# A minibinder against the helix and strand surface of a ComF family protein

A methionine projects from one helix of the target, a ComF family protein from Paenibacillaceae, offering a flexible, nonpolar side chain for a partner to pack around. A 63-residue minibinder was modelled against this helix and the neighbouring strand.

Target sequence: MKDWLGRFKYRGDERLQLLFSGMFVSLFHRFLANQQWRAKDITLLTYVPLSSQRLEERGFNQAELFARGLGAAFRLPVVPLLERTRHTGKQSYKTREERIHDLRGVFVAEPSVVERLAADHHHIIIVDDVYTTGSTMNECARVIKEATPRSRVFSLTWAR

Starting binder sequence: MPPSLRAARRFRRAQLRPRLGERELRRVVGRRLRLVARLLPRFMRVYDFAAAGPGQEVNVPAD

This is the structural model for those sequences.
């Protein structure tokens, strides 16, 4: 599994992109059945934003590609709900432990999207790529829940 | 320019379209889709963040 994803990252192998998109489609279909939901019960799909360094190195965000494949397959909006900041993380740290846990302040919810969601109930799906850590996904989910407290948040991701 | 708009432009610039036709790609990958369905529970996860703290795994049956 990781060797195939590595080939995708470094070689842009479009054949593997189709395979992995199919895996996300199958997972999402089973997830909806498990919840007894239809696709229309999902408000939006989003994805874990790539750091600017990795985006410059790769030229694309793999999680975004997977989310857009799901959106196309299920006719769901794919929205850049999360952004990485460049200016807030280190300056907001107060303790050594906060500096060691370097994710606080890294992510923000896009204000215009949050405003459109209002204070209503939503089902929000975060799509992840192969190498995002559990700490990163937990922080992404926390930021979304803080911004839209009545929302249900789930992630679709690869096994660790 | 807002950071979200800059990021969107970079993603669009970096967006990859299939260089091969969808039929050719499906031909290469098609036999492996059945394998993907069998391997899905081993390689993919769903997490629920209803509670505070780390996401809790959702049991998504294999078959």
């Amino acid at each position: 599994m990781k060797d195939w994803l590595g080939r995708f990252k470094y070689r842009g192998d479009e054949r593997l992109q189709l395979l992995f998109s199919g895996m996300f489609v199958s997972l999402f279909h089973r997830f909806l059945a498990n919840q007894q939901w239809r696709a229309k019960d999902i408000t939006l799909l989003t994805y874990v934003p790539l750091s600017s360094q990795r985006l410059e190195e790769r030229g694309f965000n793999q999680a975004e590609l997977f989310a857009r494949g799901l959106g196309a397959a299920f006719r769901l909006p794919v929205v850049p709900l999360l952004e990485r900041t460049r200016h807030t993380g280190k300056q907001s740290y107060k303790t050594r432990e906060e500096r060691i846990h370097d994710l606080r302040g890294v992510f923000v919810a896009e204000p215009s999207v949050v405003e459109r969601l209002a204070a209503d109930h939503h089902h929000i799906i975060i799509v992840d790529d192969v190498y995002t850590t559990g700490s990163t996904m937990n922080e992404c989910a926390r930021v979304i829940k803080e911004a839209t407290p009545r929302s249900r948040v789930f992630s679709l991701t690869w096994a660790r | 320019m807002p950071p979200s708009l800059r990021a969107a432009r970079r993603f669009r610039r970096a967006q990859l379209r299939p260089r091969l036709g969808e039929r050719e790609l499906r031909r290469v990958v098609g036999r492996r889709l059945r394998l993907v369905a069998r391997l899905l529970p081993r390689f993919m996860r769903v997490y629920d963040f209803a509670a505070a703290g780390p996401g809790q795994e959702v049991n998504v049956p294999a078959d």

That methionine, the target's Met23, was initially contacted by the binder's Val36, Leu40 and Met44. Binder residues 43 to 49 formed backbone hydrogen bonds along the target segment from Val153 to Ala159, and the binder's tail reached the target's Lys145, Asn138 and Arg30. Each trial mutated the best binder so far, called the reference. All structures and effects on binding came from computational prediction, and none was measured.

## The binder's helices

Introducing Glu24→Arg into the binder's second helix left predicted binding about steady. The glutamate had no lasting target contact, whereas arginine formed a salt bridge with the target's Glu14 and lay against its Leu18. The binder also shifted, bringing its Phe11 onto the target's Leu44, Pro77 and Val79. The new charge pair and rearrangement gave no net advantage, and the starting design remained the reference.

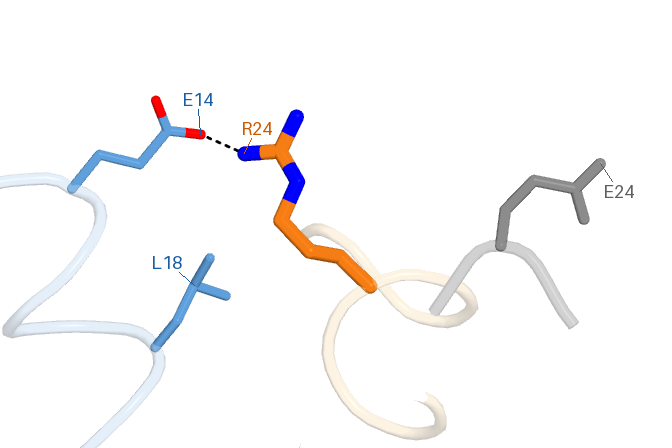
Glu24→Arg near target Glu14 and Leu18, with the old binder laid onto the new pose, the old side chain gray, the new one orange and target residues blue. Throughout, dashed lines are the polar contacts of just the one model drawn; the text goes by what most predictions agree on, which may be fewer bonds.

Predicted affinity for the Leu40→Val variant went up. In the second helix, leucine had rested on the target's Met23, Ser26, Leu27 and Arg30, and valine kept all but Ser26. The binder moved, its Leu39 joined the packing on Met23, and its Asp63 lost a salt bridge to Arg30. A smaller nonpolar side chain may have let the helix settle more comfortably against this patch. The variant became the reference.

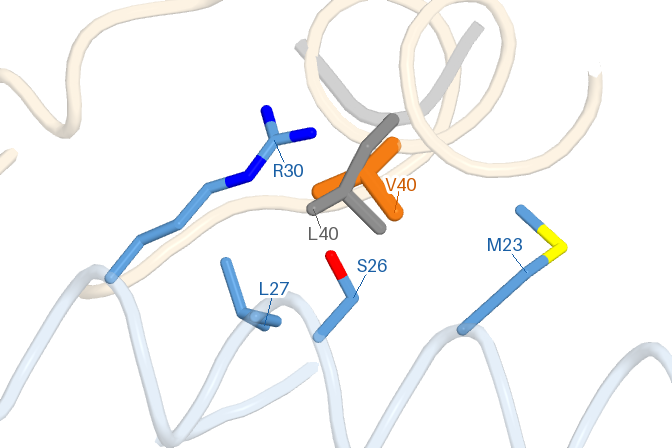
Leu40→Val beside target Met23, Ser26, Leu27 and Arg30.

Modelled binding by the Arg9→Met variant resembled that of the reference. Neither side chain held a steady target contact from this position in the first helix. Although the binding geometry changed, the added nonpolar surface apparently found nothing to cover, and the mutation was dropped.

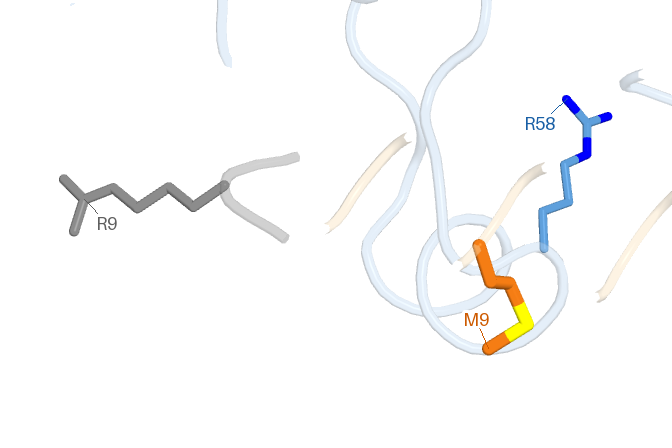
Arg9→Met with target Arg58, the old binder laid onto the new pose.

The predicted affinity of the Arg12→Phe variant, set against the reference, came out far ahead. Arginine had found no stable partner, but phenylalanine extended from the first helix onto the target's Leu18, Leu19 and Gly22. Glycine has no side chain, so it plausibly left room for a ring to lie close to the helix and bury the adjacent leucines. As the binder repositioned, its Ser4 reached the target's Ser26, His29 and Arg30, while its Val29 left Gly22 and its Val40 left Arg30. The new reference carried Leu40→Val + Arg12→Phe.

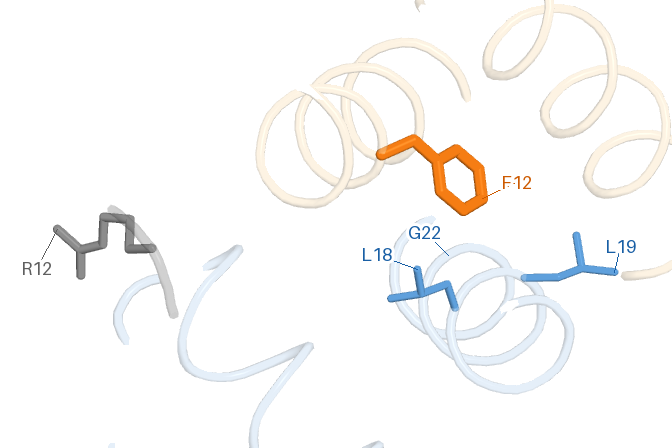
Arg12→Phe with target Leu18, Leu19 and Gly22, the old binder laid onto the new pose.

Put simply, Ala8→Asp was predicted to make the binder stick far less tightly. This first-helix alanine had only grazed the target's Gly22, Val25 and Ser26. Aspartate pressed against Ser26 and hydrogen-bonded to it, including to its backbone, but packing was lost between binder Ser4 and Ser26, binder Phe11 and target Gly69, and binder Phe12 and target Leu19. A larger, charged group probably fitted poorly where the helices approached closely, at a cost the hydrogen bonds could not repay. Alanine was retained.

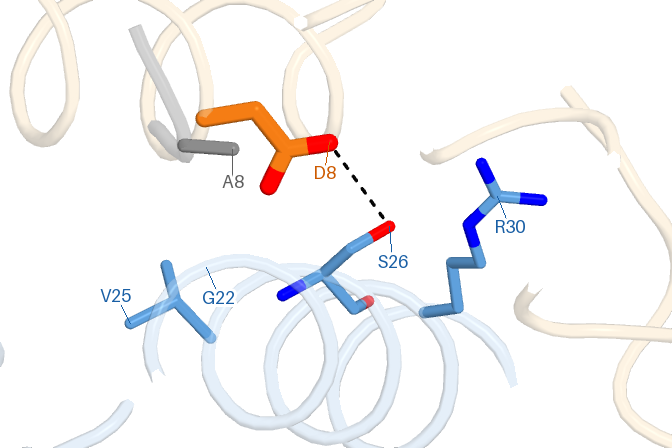
Ala8→Asp among target Gly22, Val25, Ser26 and Arg30.

## The ends of the strand and of the first helix

With Phe49→Leu introduced just past the binder's strand, predicted binding held steady. Leucine preserved the packing on the target's Met137, Ala141, Val153 and Ser155 and the backbone hydrogen bonds to Lys145 and Val153, but no longer reached Asn138 or Phe154. The binder's Gly55 also lost its bond to Asn138, while its Val58 met the target's Phe31. An aliphatic side chain seemed sufficient for this pocket, but without a gain the reference stood.

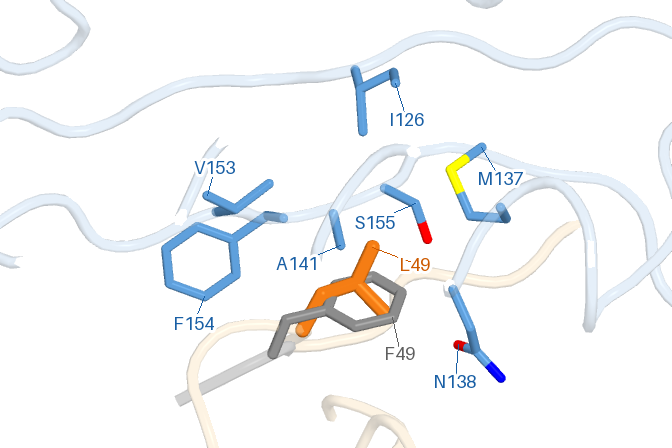
Phe49→Leu among target Ile126, Met137, Asn138, Ala141, Val153, Phe154 and Ser155.

Predicted affinity for the Phe43→Met variant stayed about the same. Where the second helix met the strand, phenylalanine had leaned on the target's Met1, and methionine instead contacted its Met23 and Trp158. The backbone bond to the target's Ala159 survived. One nonpolar contact surface appeared to substitute for another, and phenylalanine stayed.

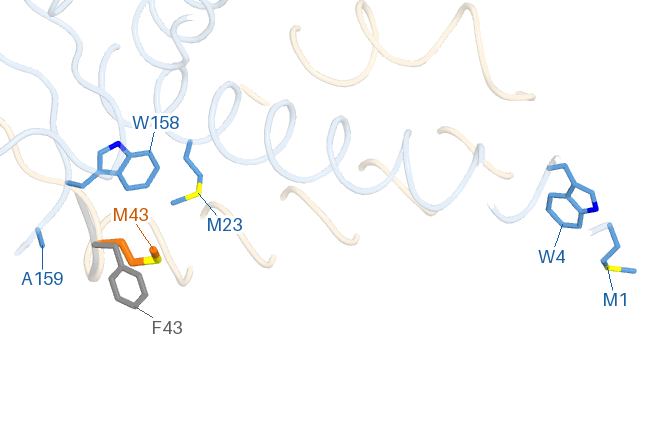
Phe43→Met near target Met1, Trp4, Met23, Trp158 and Ala159.

Computed binding by the Leu5→Gln variant was similar to that of the reference. Both residues only brushed the target's Ser26 from the start of the first helix. So little surface was involved that polarity probably mattered little, and the mutation was not kept.

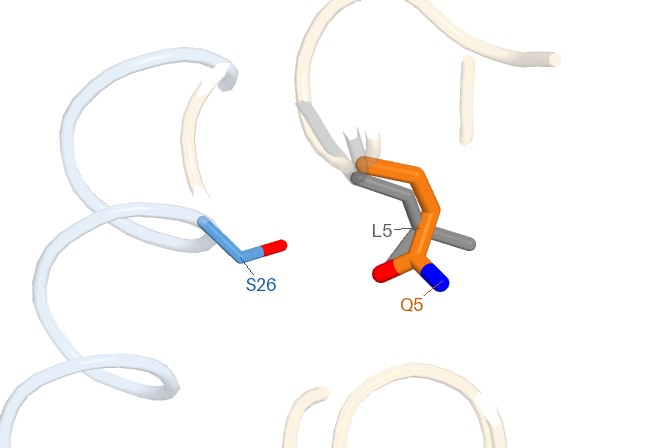
Leu5→Gln beside target Ser26.

Against the reference, the predicted affinity of the Arg19→Asn variant came out far behind. At the other end of the first helix, arginine had formed a salt bridge with the target's Glu14, while the short, neutral asparagine made no steady contact. Distant contacts changed too. The binder's Ser4 left the target's Ser26 and Arg30, its Ala7 moved from His29 to Phe74, and its Phe11 gained Ala73. The penalty may therefore have reflected a disturbed helix more than the missing bridge itself. Arginine was retained.

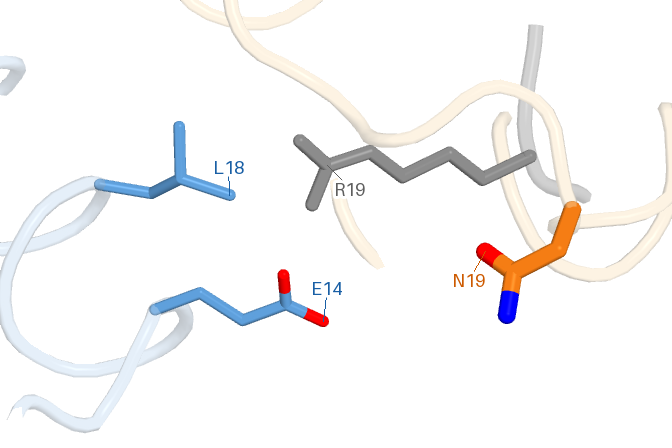
Arg19→Asn near target Glu14 and Leu18.

## Along the paired strand

In the model, Tyr47→Phe made the binder stick about as tightly as before. This strand residue still bonded through its backbone to the target's Ser155 and packed against Thr157, suggesting that the hydroxyl was dispensable. The binder's Leu35 and Leu39 picked up the target's Trp4, and its Phe43 picked up Trp158, without displacing the reference.

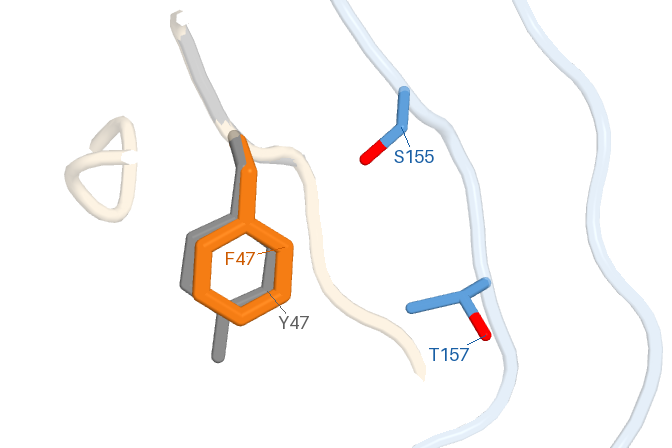
Tyr47→Phe beside target Ser155 and Thr157.

Introducing Met44→Phe at the start of the strand brought little change in expected binding. The ring occupied the same hydrophobic pocket as methionine, formed by the target's Met23, Phe24, Leu27 and Trp158, although the binder's Val60 lost a backbone bond to the target's Arg30. The pocket evidently accepted either large nonpolar shape, and methionine stayed.

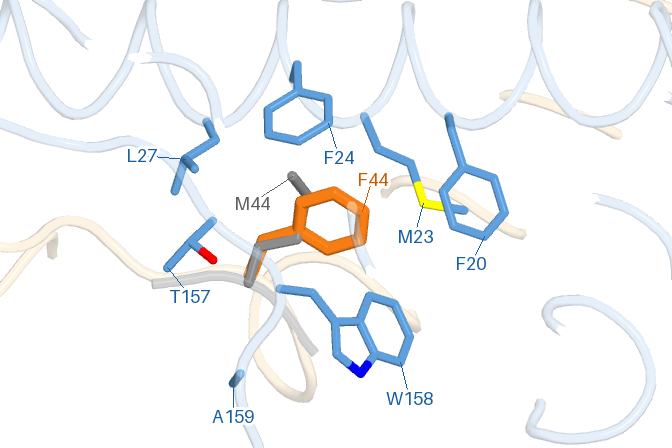
Met44→Phe among target Phe20, Met23, Phe24, Leu27, Thr157, Trp158 and Ala159.

Predicted affinity for the Tyr47→Gln variant was essentially unchanged. Glutamine gave up the packing on the target's Thr157 but preserved the backbone bond to Ser155. Since tyrosine, phenylalanine and glutamine fared alike, this position probably contributed mainly through strand pairing. The reference kept tyrosine.

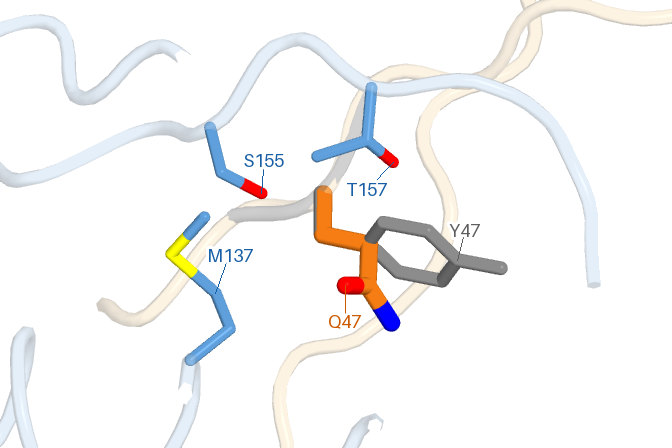
Tyr47→Gln near target Met137, Ser155 and Thr157.

## The helix faces and the rim of the interface

Predicted binding by the Phe11→Lys variant trailed the reference by a wide margin. From the first helix, phenylalanine had covered the target's Ser21, Gly22, Val25 and Gly69, whereas lysine held no contact. The binder shifted, and its Ser4 came away from the target's Ser26, His29 and Arg30. This uncharged surface of small residues suited a flat ring and offered nothing to compensate a buried charge, so the mutation likely removed an anchor for the whole helix. It was discarded.

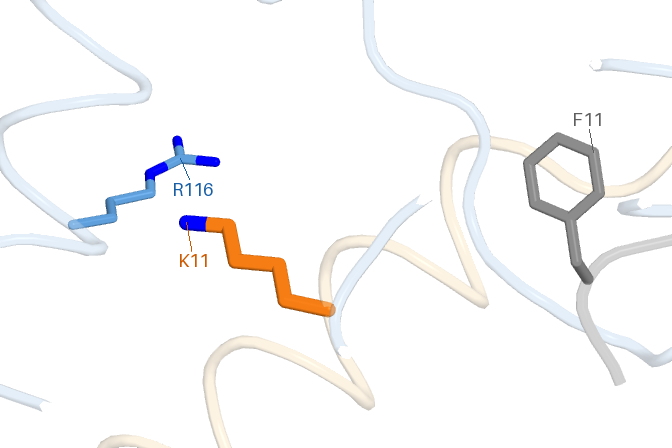
Phe11→Lys with target Arg116, the old binder laid onto the new pose.

The computed affinity of the Arg32→Lys variant came out about even with the reference. Both side chains skimmed the target's Arg15, Leu18 and Leu19 from the second helix. The exchange conserved the charge and the marginal contact, and it was not carried forward.

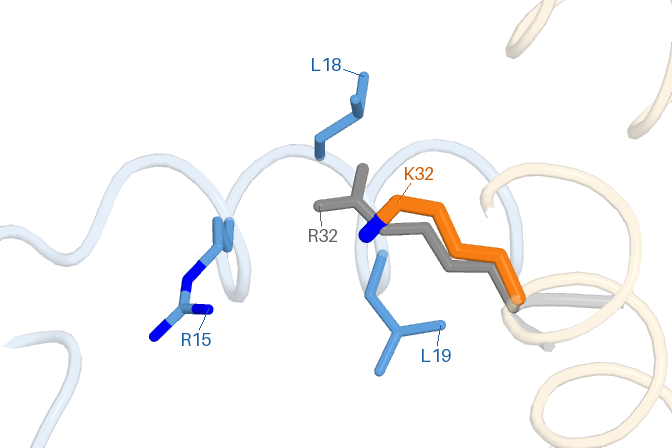
Arg32→Lys near target Arg15, Leu18 and Leu19.

Asp48→Ile was predicted to leave the binder holding on much as before. At the end of the strand, isoleucine kept the packing on the target's Phe154 but could not maintain aspartate's salt bridge with Arg152. Backbone bonds from binder Phe49 and Ala51 to target Lys145, and from binder Gly55 to target Asn138, also disappeared, while binder Leu39 gained target Trp4. These polar contacts may have been worth little, or been offset by nonpolar packing. Aspartate stayed.

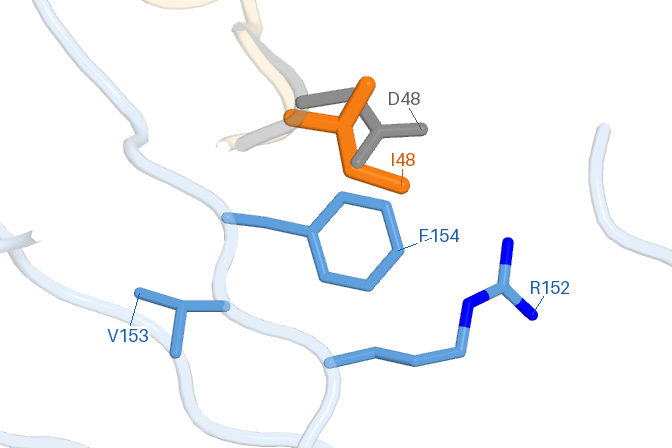
Asp48→Ile beside target Arg152, Val153 and Phe154.

When Leu39→Phe was introduced into the second helix, modelled binding remained steady. The larger ring lay on the target's Met23 as leucine had, and the binder's Val60 lost its backbone bond to the target's Arg30. The extra bulk found no additional partner, and the reference was unchanged.

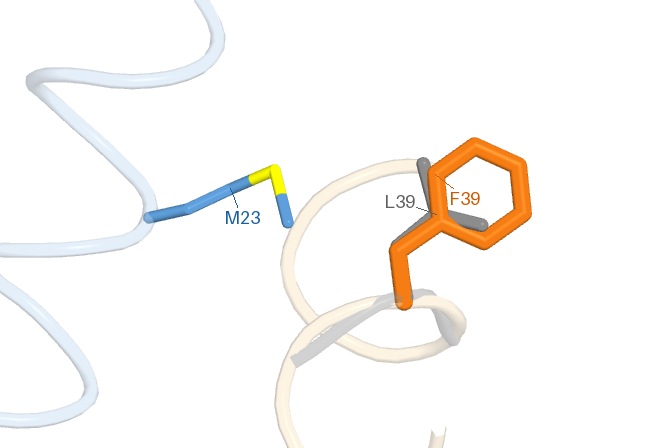
Leu39→Phe beside target Met23.

Predicted affinity for the Ala51→Leu variant stayed level. This loop residue bonded to the target's Lys145 through its backbone, which either amino acid could supply. The longer side chain added no packing and was not adopted.

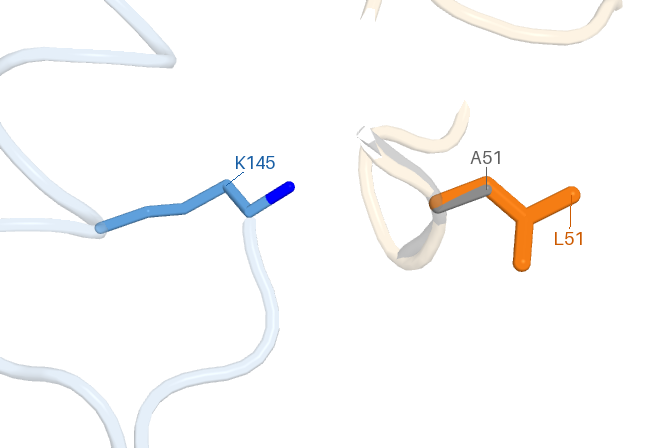
Ala51→Leu near target Lys145.

Expected binding by the Pro61→Trp variant was close to that of the reference. In the binder's tail, tryptophan kept the backbone bond to the target's Arg30 and packed on that residue in place of Asn34, while the binder's Val60 gained the target's Phe31 and Asn34. The tail seemed able to redistribute its contacts without net benefit, so proline stayed.

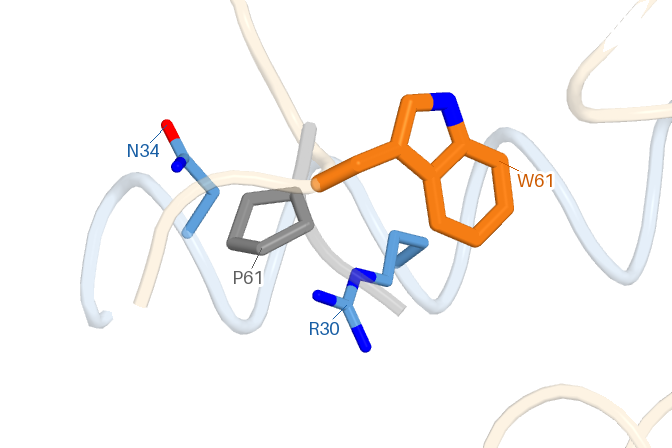
Pro61→Trp with target Arg30 and Asn34.

Set against the reference, the predicted affinity of the Arg19→Lys variant came out about even. Like asparagine, lysine lacked the salt bridge to the target's Glu14 and made no steady contact, so losing that bridge could not by itself explain the asparagine result. Length, positive charge or a greater tendency to form a helix may have mattered, but the contacts did not distinguish among them. The reference kept arginine.

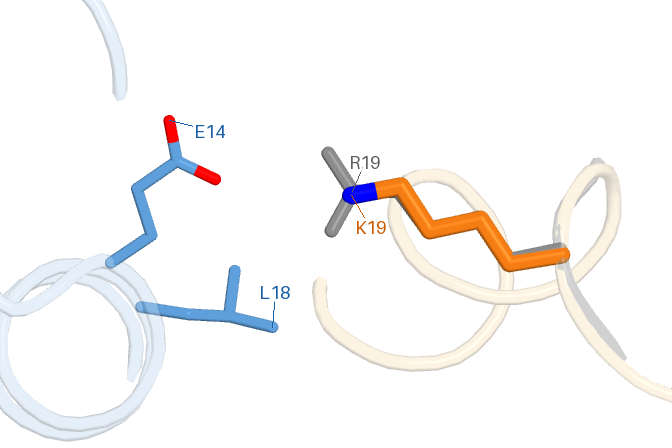
Arg19→Lys near target Glu14 and Leu18.

## What the target wants from a binder

The best design carried Leu40→Val + Arg12→Phe. Its predicted binding was far better than that of the starting design, and its interface was modelled with confidence.

Final binder sequence: MPPSLRAARRFFRAQLRPRLGERELRRVVGRRLRLVARLVPRFMRVYDFAAAGPGQEVNVPAD

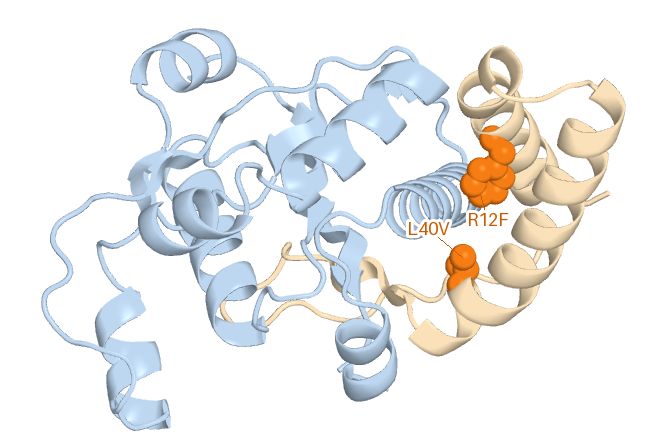
The final complex, with the target pale blue, the binder pale orange and the side chains that differ from the start shown as orange spheres.

The predictions favored nonpolar coverage of the target helix around Gly22 and Met23. Phenylalanine suited binder position 11, over the target's Val25 and Gly69, and position 12, over its Leu18 and Leu19. A small residue suited position 8, and the compact valine was preferred to leucine at position 40, against the target's Met23 and Leu27.

The rest of the modelled interface combined backbone pairing along the target's strand with hydrophobic side chains at binder positions 39, 43, 44 and 49, where aromatic and nonaromatic residues served similarly. Position 19 accepted either long, basic residue. The substitutions tried at positions 5, 9, 24, 32, 47, 48, 51 and 61 made little difference.

The predictions argued against charged residues at positions 8, 11 and 12, on the contact face of the first helix, and against asparagine at position 19. They also gave little reason to pursue hydrogen bonds or salt bridges for their own sake, particularly at the expense of packing between the helices.